The target is the bacterial addiction module toxin RelE: MTLWVVNITKTAAKELEKLPKEIREISAQLRIDLKSEGPIPKGWIVKMLKGEQNMYSVRLKREYRLIYQVQQPNIIIIRIAHRKDVYRNVY

The starting binder was a nanobody, numbered here sequentially along its chain: EVQLVESGGGLVQPGGSLRLSCAASGVDFSSSPVGWFRQAPGKGREFVATHSAPSFGGRTNYADSVKGRFTISRDNAGNSVYLQMNSLRAEDTAVYYCLFVTAGVGGDGRVYDYWGQGTQVTVSS

Here is the predicted structure of the unmutated complex.
Amino acid sequence: MTLWVVNITKTAAKELEKLPKEIREISAQLRIDLKSEGPIPKGWIVKMLKGEQNMYSVRLKREYRLIYQVQQPNIIIIRIAHRKDVYRNVY
Amino acid sequence: EVQLVESGGGLVQPGGSLRLSCAASGVDFSSSPVGWFRQAPGKGREFVATHSAPSFGGRTNYADSVKGRFTISRDNAGNSVYLQMNSLRAEDTAVYYCLFVTAGVGGDGRVYDYWGQGTQVTVSS
């Protein structure tokens, strides 16, 4: 089956611009793996976040996290930030 | 302007080999993960192989159905990606597409993926 549609919010794209080059490259690898394997790609440390929001957090090295929401066939990346900042409300 | 050109498809008998190429221009792919996907008639596009960005250690990944038979590689400059397909089977018949995923954000604030136009591989006795 299927190609997953992977998109990124304006907020997350702006965060991506500020990240170290290595982290931006790792995030690109995650995006191709999400596209090919879906929301639980092999070889990544993925946590399902509590609640009914279908939200997941992926570790990008030790210090960075990426958060996405899943609504098949869509995966929407909503945050990419240092772990100390990534769970704060974006408002 | 970004252009991806696939080549190397064709008709081959079961057990045969083909080598697909995808040449990229108009963007620097040296920091990008790259991949091959395929679409058989009446089916959705599926993952075949990926080659990681340099920061992820240059790793390769394969769909279970092609593991041990297909090999993805890229050239030293990172402008071309290849798929060596050995021991081809009828179920490998598909249009094969290359994909480049950018590591950066474009000048317009957008994040882009680039697909080739596809090359047909037909495995038939």

The site was mostly helical. The binder's Pro33, Thr50, Leu99 and Val101 surrounded the target's Ile32, while its CDR3 loop reached toward Ile8, Leu16 and Glu17. All structures and effects on binding were computed, not measured.

The first mutant changed the binder's serine 55 to aspartate, leucine 99 to aspartate and valine 111 to alanine. Once these were introduced, the predicted interaction weakened. Ser55 had hydrogen-bonded to the target's Glu25, whereas aspartate brought a like charge beside it. Asp99 formed a salt bridge with the target's Lys35 but gave up Ile32, and Ala111 traded Ile8 for Arg31. The starting design remained the current lead.

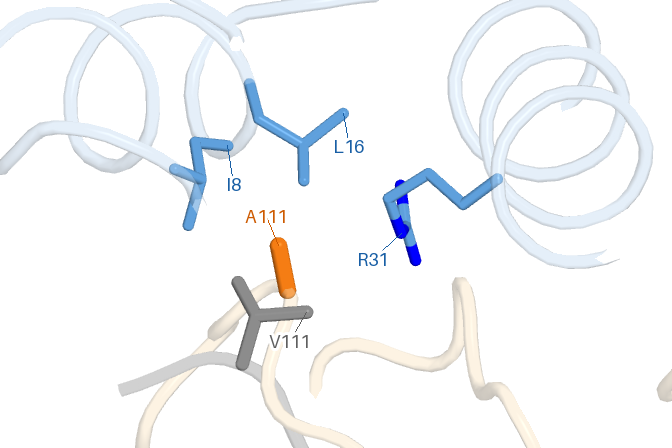
Valine 111 to alanine near the target's Ile8, Leu16 and Arg31, with the old side chain gray, the new one orange and target residues blue. Only one of the repeated predictions is pictured each time, with dashes for its possible hydrogen bonds; a bond that most other predictions lack is treated as absent in the text.

The variant with serine 31 to alanine in CDR1 and serine 55 to arginine in CDR2 showed improved predicted binding. Both serines had hydrogen-bonded to the target's Glu25. Ala31 only grazed it, but Arg55 formed salt bridges with Glu22 and Glu25, suggesting that a long, positive side chain suited this acidic patch. Both changes were carried forward.

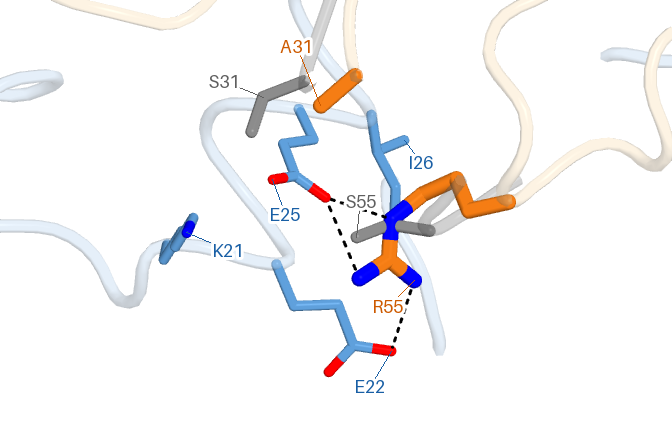
Serine 55 to arginine and serine 31 to alanine, near the target's Glu22 and Glu25.

For arginine 110 to tyrosine and valine 111 to isoleucine, both in CDR3, the computed effect was favorable. Arg110 had lacked a stable partner, whereas tyrosine lay against the target's Ala13 and Glu17. Position 111 released Ile8, which the binder's Tyr112 took up, and the backbone at 105 and 106 gained hydrogen bonds to Glu17. The loop seemed better seated, and this became the current lead.

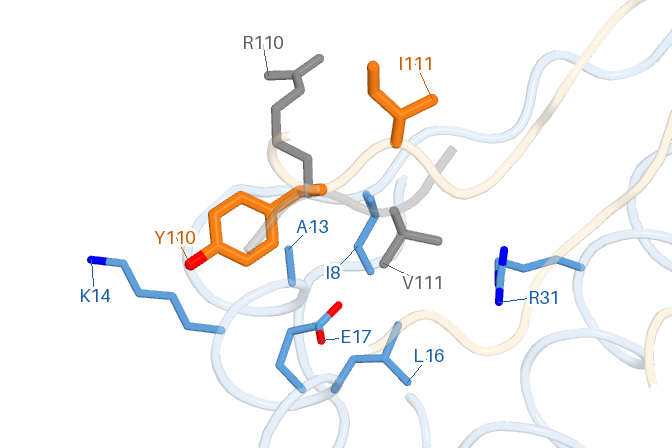
Arginine 110 to tyrosine and valine 111 to isoleucine, near the target's Ile8, Ala13 and Glu17.

Once alanine 31 to serine and alanine 53 to proline were introduced, the modelled interaction weakened sharply. Position 31 only brushed the target's Glu25 either way, but the Ala53 backbone hydrogen bond to Gln29 disappeared. Proline has no amide hydrogen and restricts the backbone, and either property could have mattered. CDR3 also lost backbone bonds to the target's Arg24 and Glu17.

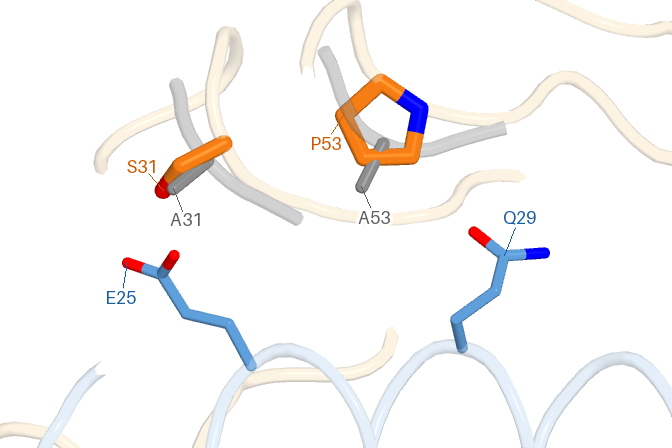
Alanine 53 to proline and alanine 31 to serine, beside the target's Glu25 and Gln29.

A mutant pairing alanine 31 to serine with glycine 106 to serine showed reduced predicted binding. Ser31 again added nothing at the target's Glu25. Gly106 had made a backbone hydrogen bond to Glu17, which serine did not keep, and the binder's Phe56 slipped off the target's Trp44.

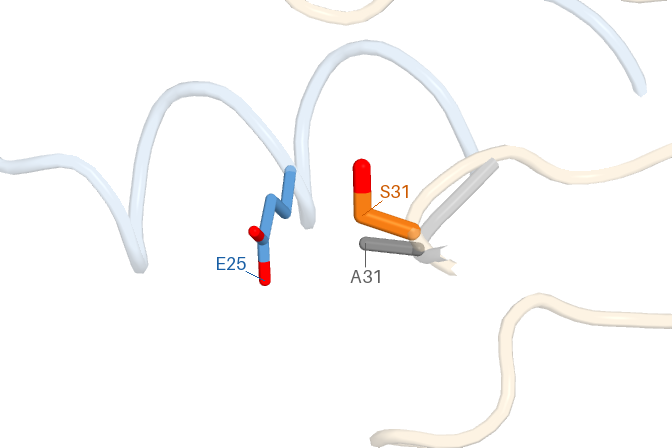
Alanine 31 to serine beside the target's Glu25.

For valine 105 to phenylalanine with glycine 106 to serine, the predicted effect was unfavorable. Both positions lost their backbone bonds to the target's Glu17, and the new ring only skimmed Arg24. The binder's Tyr110 and Tyr112 also left Glu17, suggesting that the wider loop had shifted.

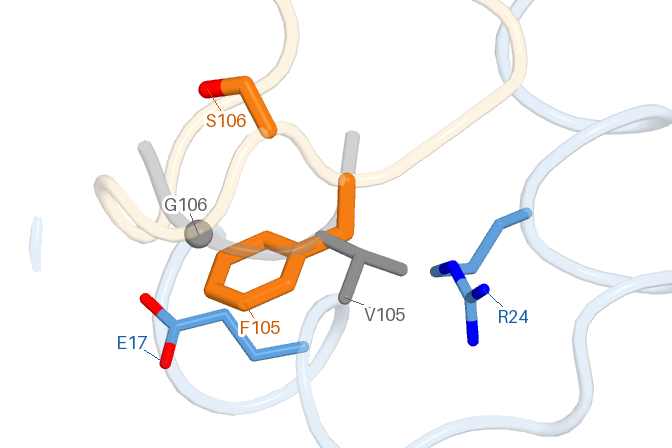
Valine 105 to phenylalanine and glycine 106 to serine, with the target's Glu17 and Arg24.

With leucine 99 to tyrosine and tyrosine 110 to glutamate in place, the computed interaction weakened. Tyr99 touched the target's Ile32 and Lys35 as leucine had. Glu110, however, lost the ring's contacts with Ala13 and Glu17, perhaps because an acid sat poorly near another acid.

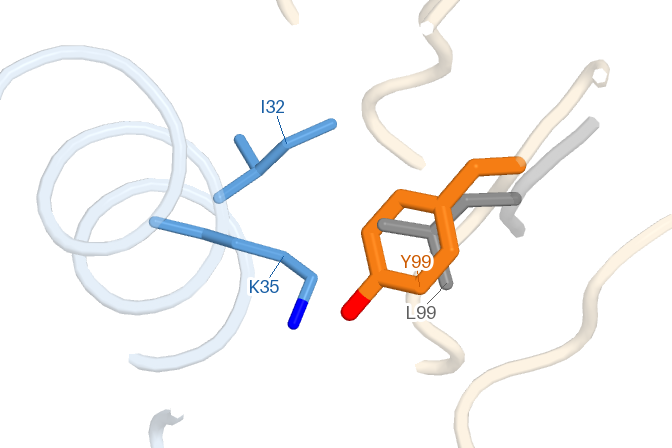
Leucine 99 to tyrosine beside the target's Ile32 and Lys35.

The variant carrying glycine 104 to lysine and tyrosine 112 to glutamate showed greatly reduced predicted binding. Gly104 had bonded through its backbone to the target's Arg24. Tyr112 had covered Ile8, Ala13, Leu16 and Arg31 and hydrogen-bonded to Glu17. Neither replacement found a lasting partner, and glutamate was probably ill suited to that partly hydrophobic surface.

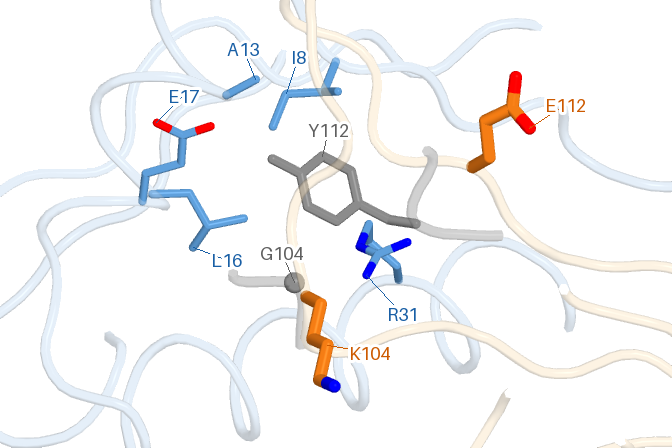
Tyrosine 112 to glutamate and glycine 104 to lysine, with the target's Ile8, Leu16 and Glu17.

For threonine 50 to alanine and phenylalanine 56 to tyrosine, the modelled effect was strongly unfavorable. The shorter Ala50 scarcely reached the target's Ile32. Phe56 had nestled against Ile26, Gln29 and Trp44, whereas tyrosine only grazed Glu25 and Ile26, possibly for lack of room for its hydroxyl.

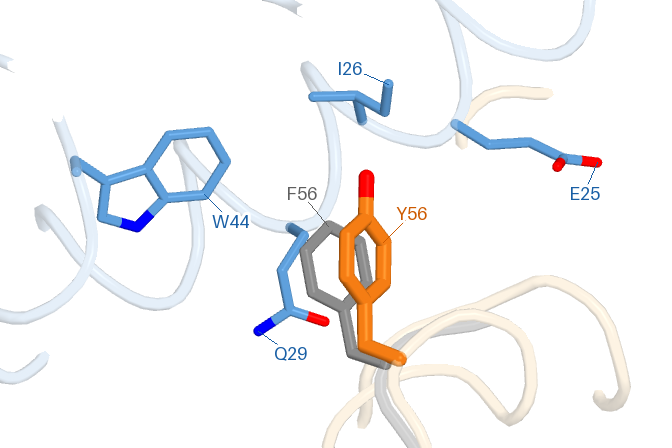
Phenylalanine 56 to tyrosine near the target's Ile26, Gln29 and Trp44.

Once alanine 103 to proline, valine 105 to tyrosine and glycine 106 to valine were introduced, the predicted interaction strengthened. Pro103 kept alanine's contacts with the target's Arg24 and Glu25 and added a backbone hydrogen bond to Arg31, perhaps by stiffening the loop. Tyr105 retained the backbone bond to Glu17 and also rested against it. The backbone bonds from binder positions 104 and 106 vanished, so they appeared dispensable here. This became the current lead.

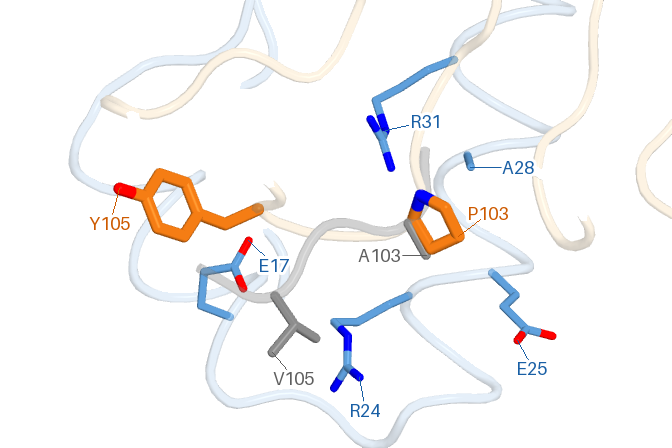
Alanine 103 to proline and valine 105 to tyrosine, with the target's Glu17, Arg24, Glu25 and Arg31.

The mutant with alanine 31 to serine and proline 103 to alanine showed reduced computed binding. Ala31 had by now settled against the target's Glu25, and serine loosened that contact. Ala103 still touched Arg24 and Glu25 but lacked the backbone bond to Arg31.

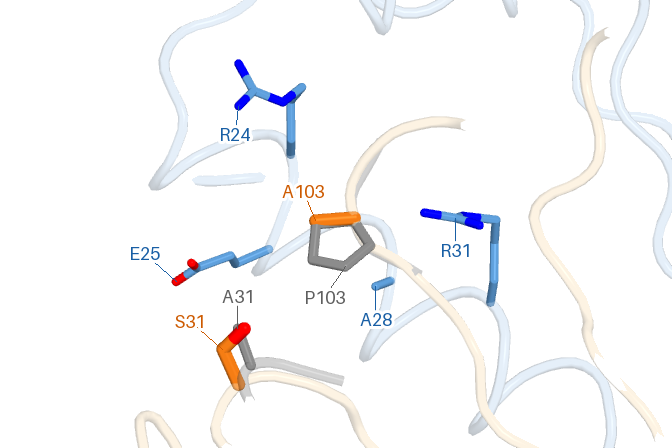
Proline 103 to alanine and alanine 31 to serine, near the target's Glu25 and Arg31.

For arginine 55 to serine, proline 103 to alanine and tyrosine 110 to arginine, the predicted effect was very unfavorable. These reversions removed, respectively, the salt bridges to the target's Glu22 and Glu25, the hold on Arg24 and Arg31, and the ring's contacts with Lys10, Ala13 and Lys14. The cost of each could not be separated.

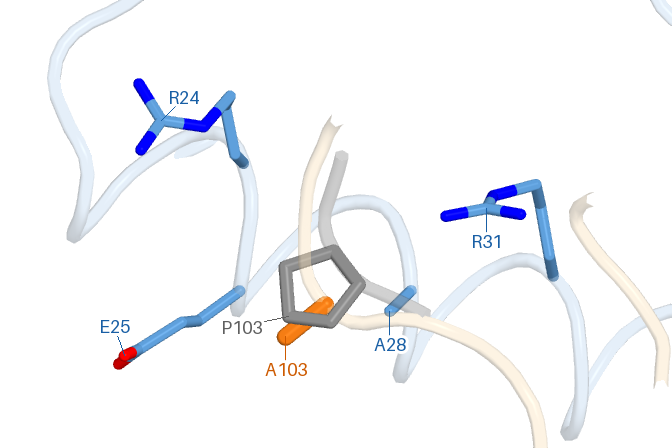
Proline 103 to alanine beside the target's Arg24, Glu25 and Arg31.

When alanine 53 to proline was combined with proline 103 to alanine, the modelled interaction weakened greatly. The backbone bonds to the target's Gln29 and Arg31 were lost, and a new bond from the binder's Ser52 to Gln29 did not compensate. Both mutants containing Pro53 fell steeply, which implicated it, although it was never tested alone.

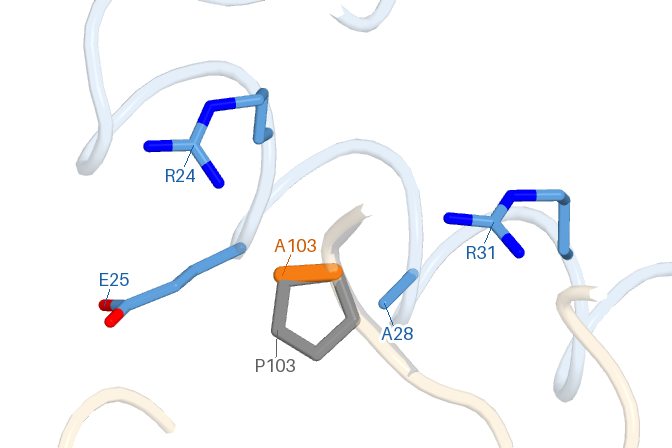
Proline 103 to alanine with the target's Arg24, Ala28 and Arg31.

The variant with tyrosine 110 to histidine and tyrosine 112 to histidine showed reduced predicted binding. His110 left the target's Lys10, Ala13 and Lys14, while His112 lost Ile8, Ala13, Leu16 and Glu17 and only brushed Arg31. The smaller, more polar rings apparently could not cover this surface.

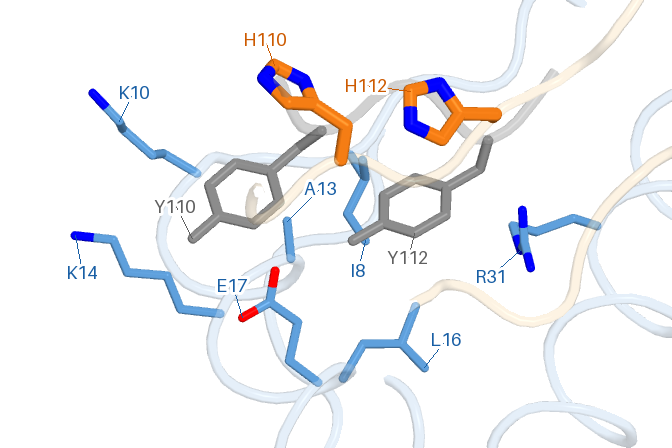
Tyrosines 110 and 112 to histidine, near the target's Ile8, Ala13, Leu16 and Glu17.

For valine 34 to alanine and tyrosine 105 to phenylalanine, the computed effect was roughly neutral. Position 34 was marginal to the target's Ile32 either way. Phe105 preserved both the packing and the backbone bond at Glu17, so the hydroxyl seemed unnecessary, and the earlier setback with Phe105 probably depended on its neighbors. The current lead stayed unchanged.

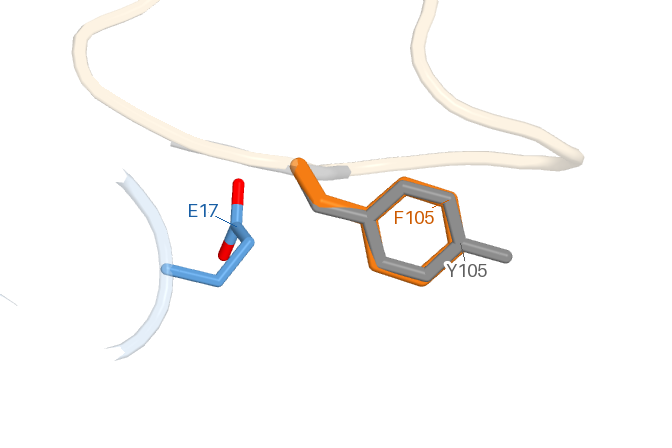
Tyrosine 105 to phenylalanine beside the target's Glu17.

Once serine 52 to glycine, leucine 99 to isoleucine and tyrosine 112 to arginine were introduced, the predicted interaction weakened markedly. Position 52 remained peripheral to the target's Gln29, and Ile99 kept Lys35 but lost Ile32. Arg112 abandoned the surface around Ile8, Leu16 and Glu17, much as glutamate and histidine had, suggesting a need for a large, uncharged ring.

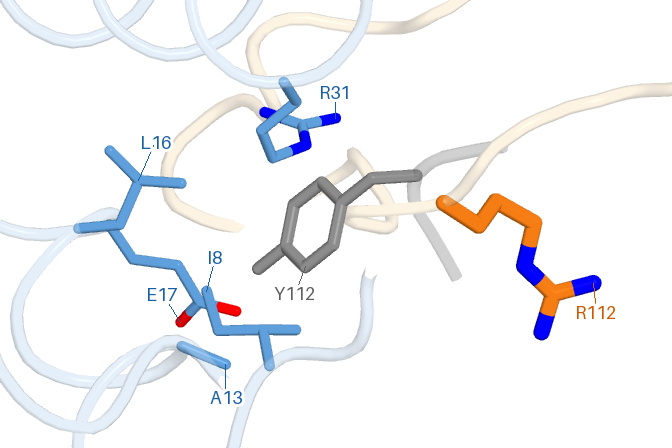
Tyrosine 112 to arginine near the target's Ile8, Leu16, Glu17 and Arg31.

The mutant with proline 103 to arginine and tyrosine 110 to proline showed reduced modelled binding. Arg103 reached the target's Lys21, but lost the bond to Arg31 and placed a positive charge close to Arg24. Pro110 kept none of tyrosine's contacts.

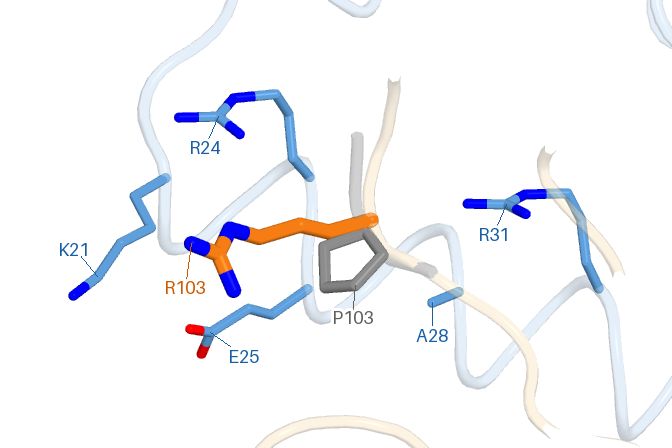
Proline 103 to arginine near the target's Lys21, Arg24 and Arg31.

The best design overall therefore carried Ala31, Arg55, Pro103, Tyr105, Val106, Tyr110 and Ile111. It was predicted to bind far better than the start, with a confidently modelled interface.

Its sequence was: EVQLVESGGGLVQPGGSLRLSCAASGVDFSASPVGWFRQAPGKGREFVATHSAPRFGGRTNYADSVKGRFTISRDNAGNSVYLQMNSLRAEDTAVYYCLFVTPGYVGDGYIYDYWGQGTQVTVSS

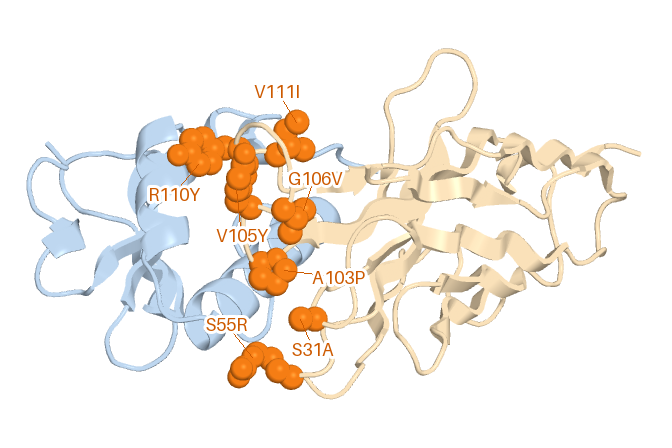
The final complex, with the target pale blue, the binder pale orange and side chains that differ from the start as orange spheres.

Because changes always came in groups, the preferences at single positions were inferences. The predictions favored a binder with arginine at 55 facing the target's Glu22 and Glu25, and phenylalanine at 56 against Ile26 and Gln29. They favored keeping Pro33, Thr50, Leu99 and Val101 around the target's Ile32, and Asp113 paired with Lys35. In CDR3 they favored proline at 103 with its backbone bonded to the target's Arg31, tyrosine or phenylalanine at 105 against Glu17, and tyrosines at 110 and 112 covering the surface from Ile8 to Glu17. They disfavored like charges near the target's Glu25 or Arg24, proline at binder position 53, and charged or smaller side chains in place of Tyr110 and Tyr112.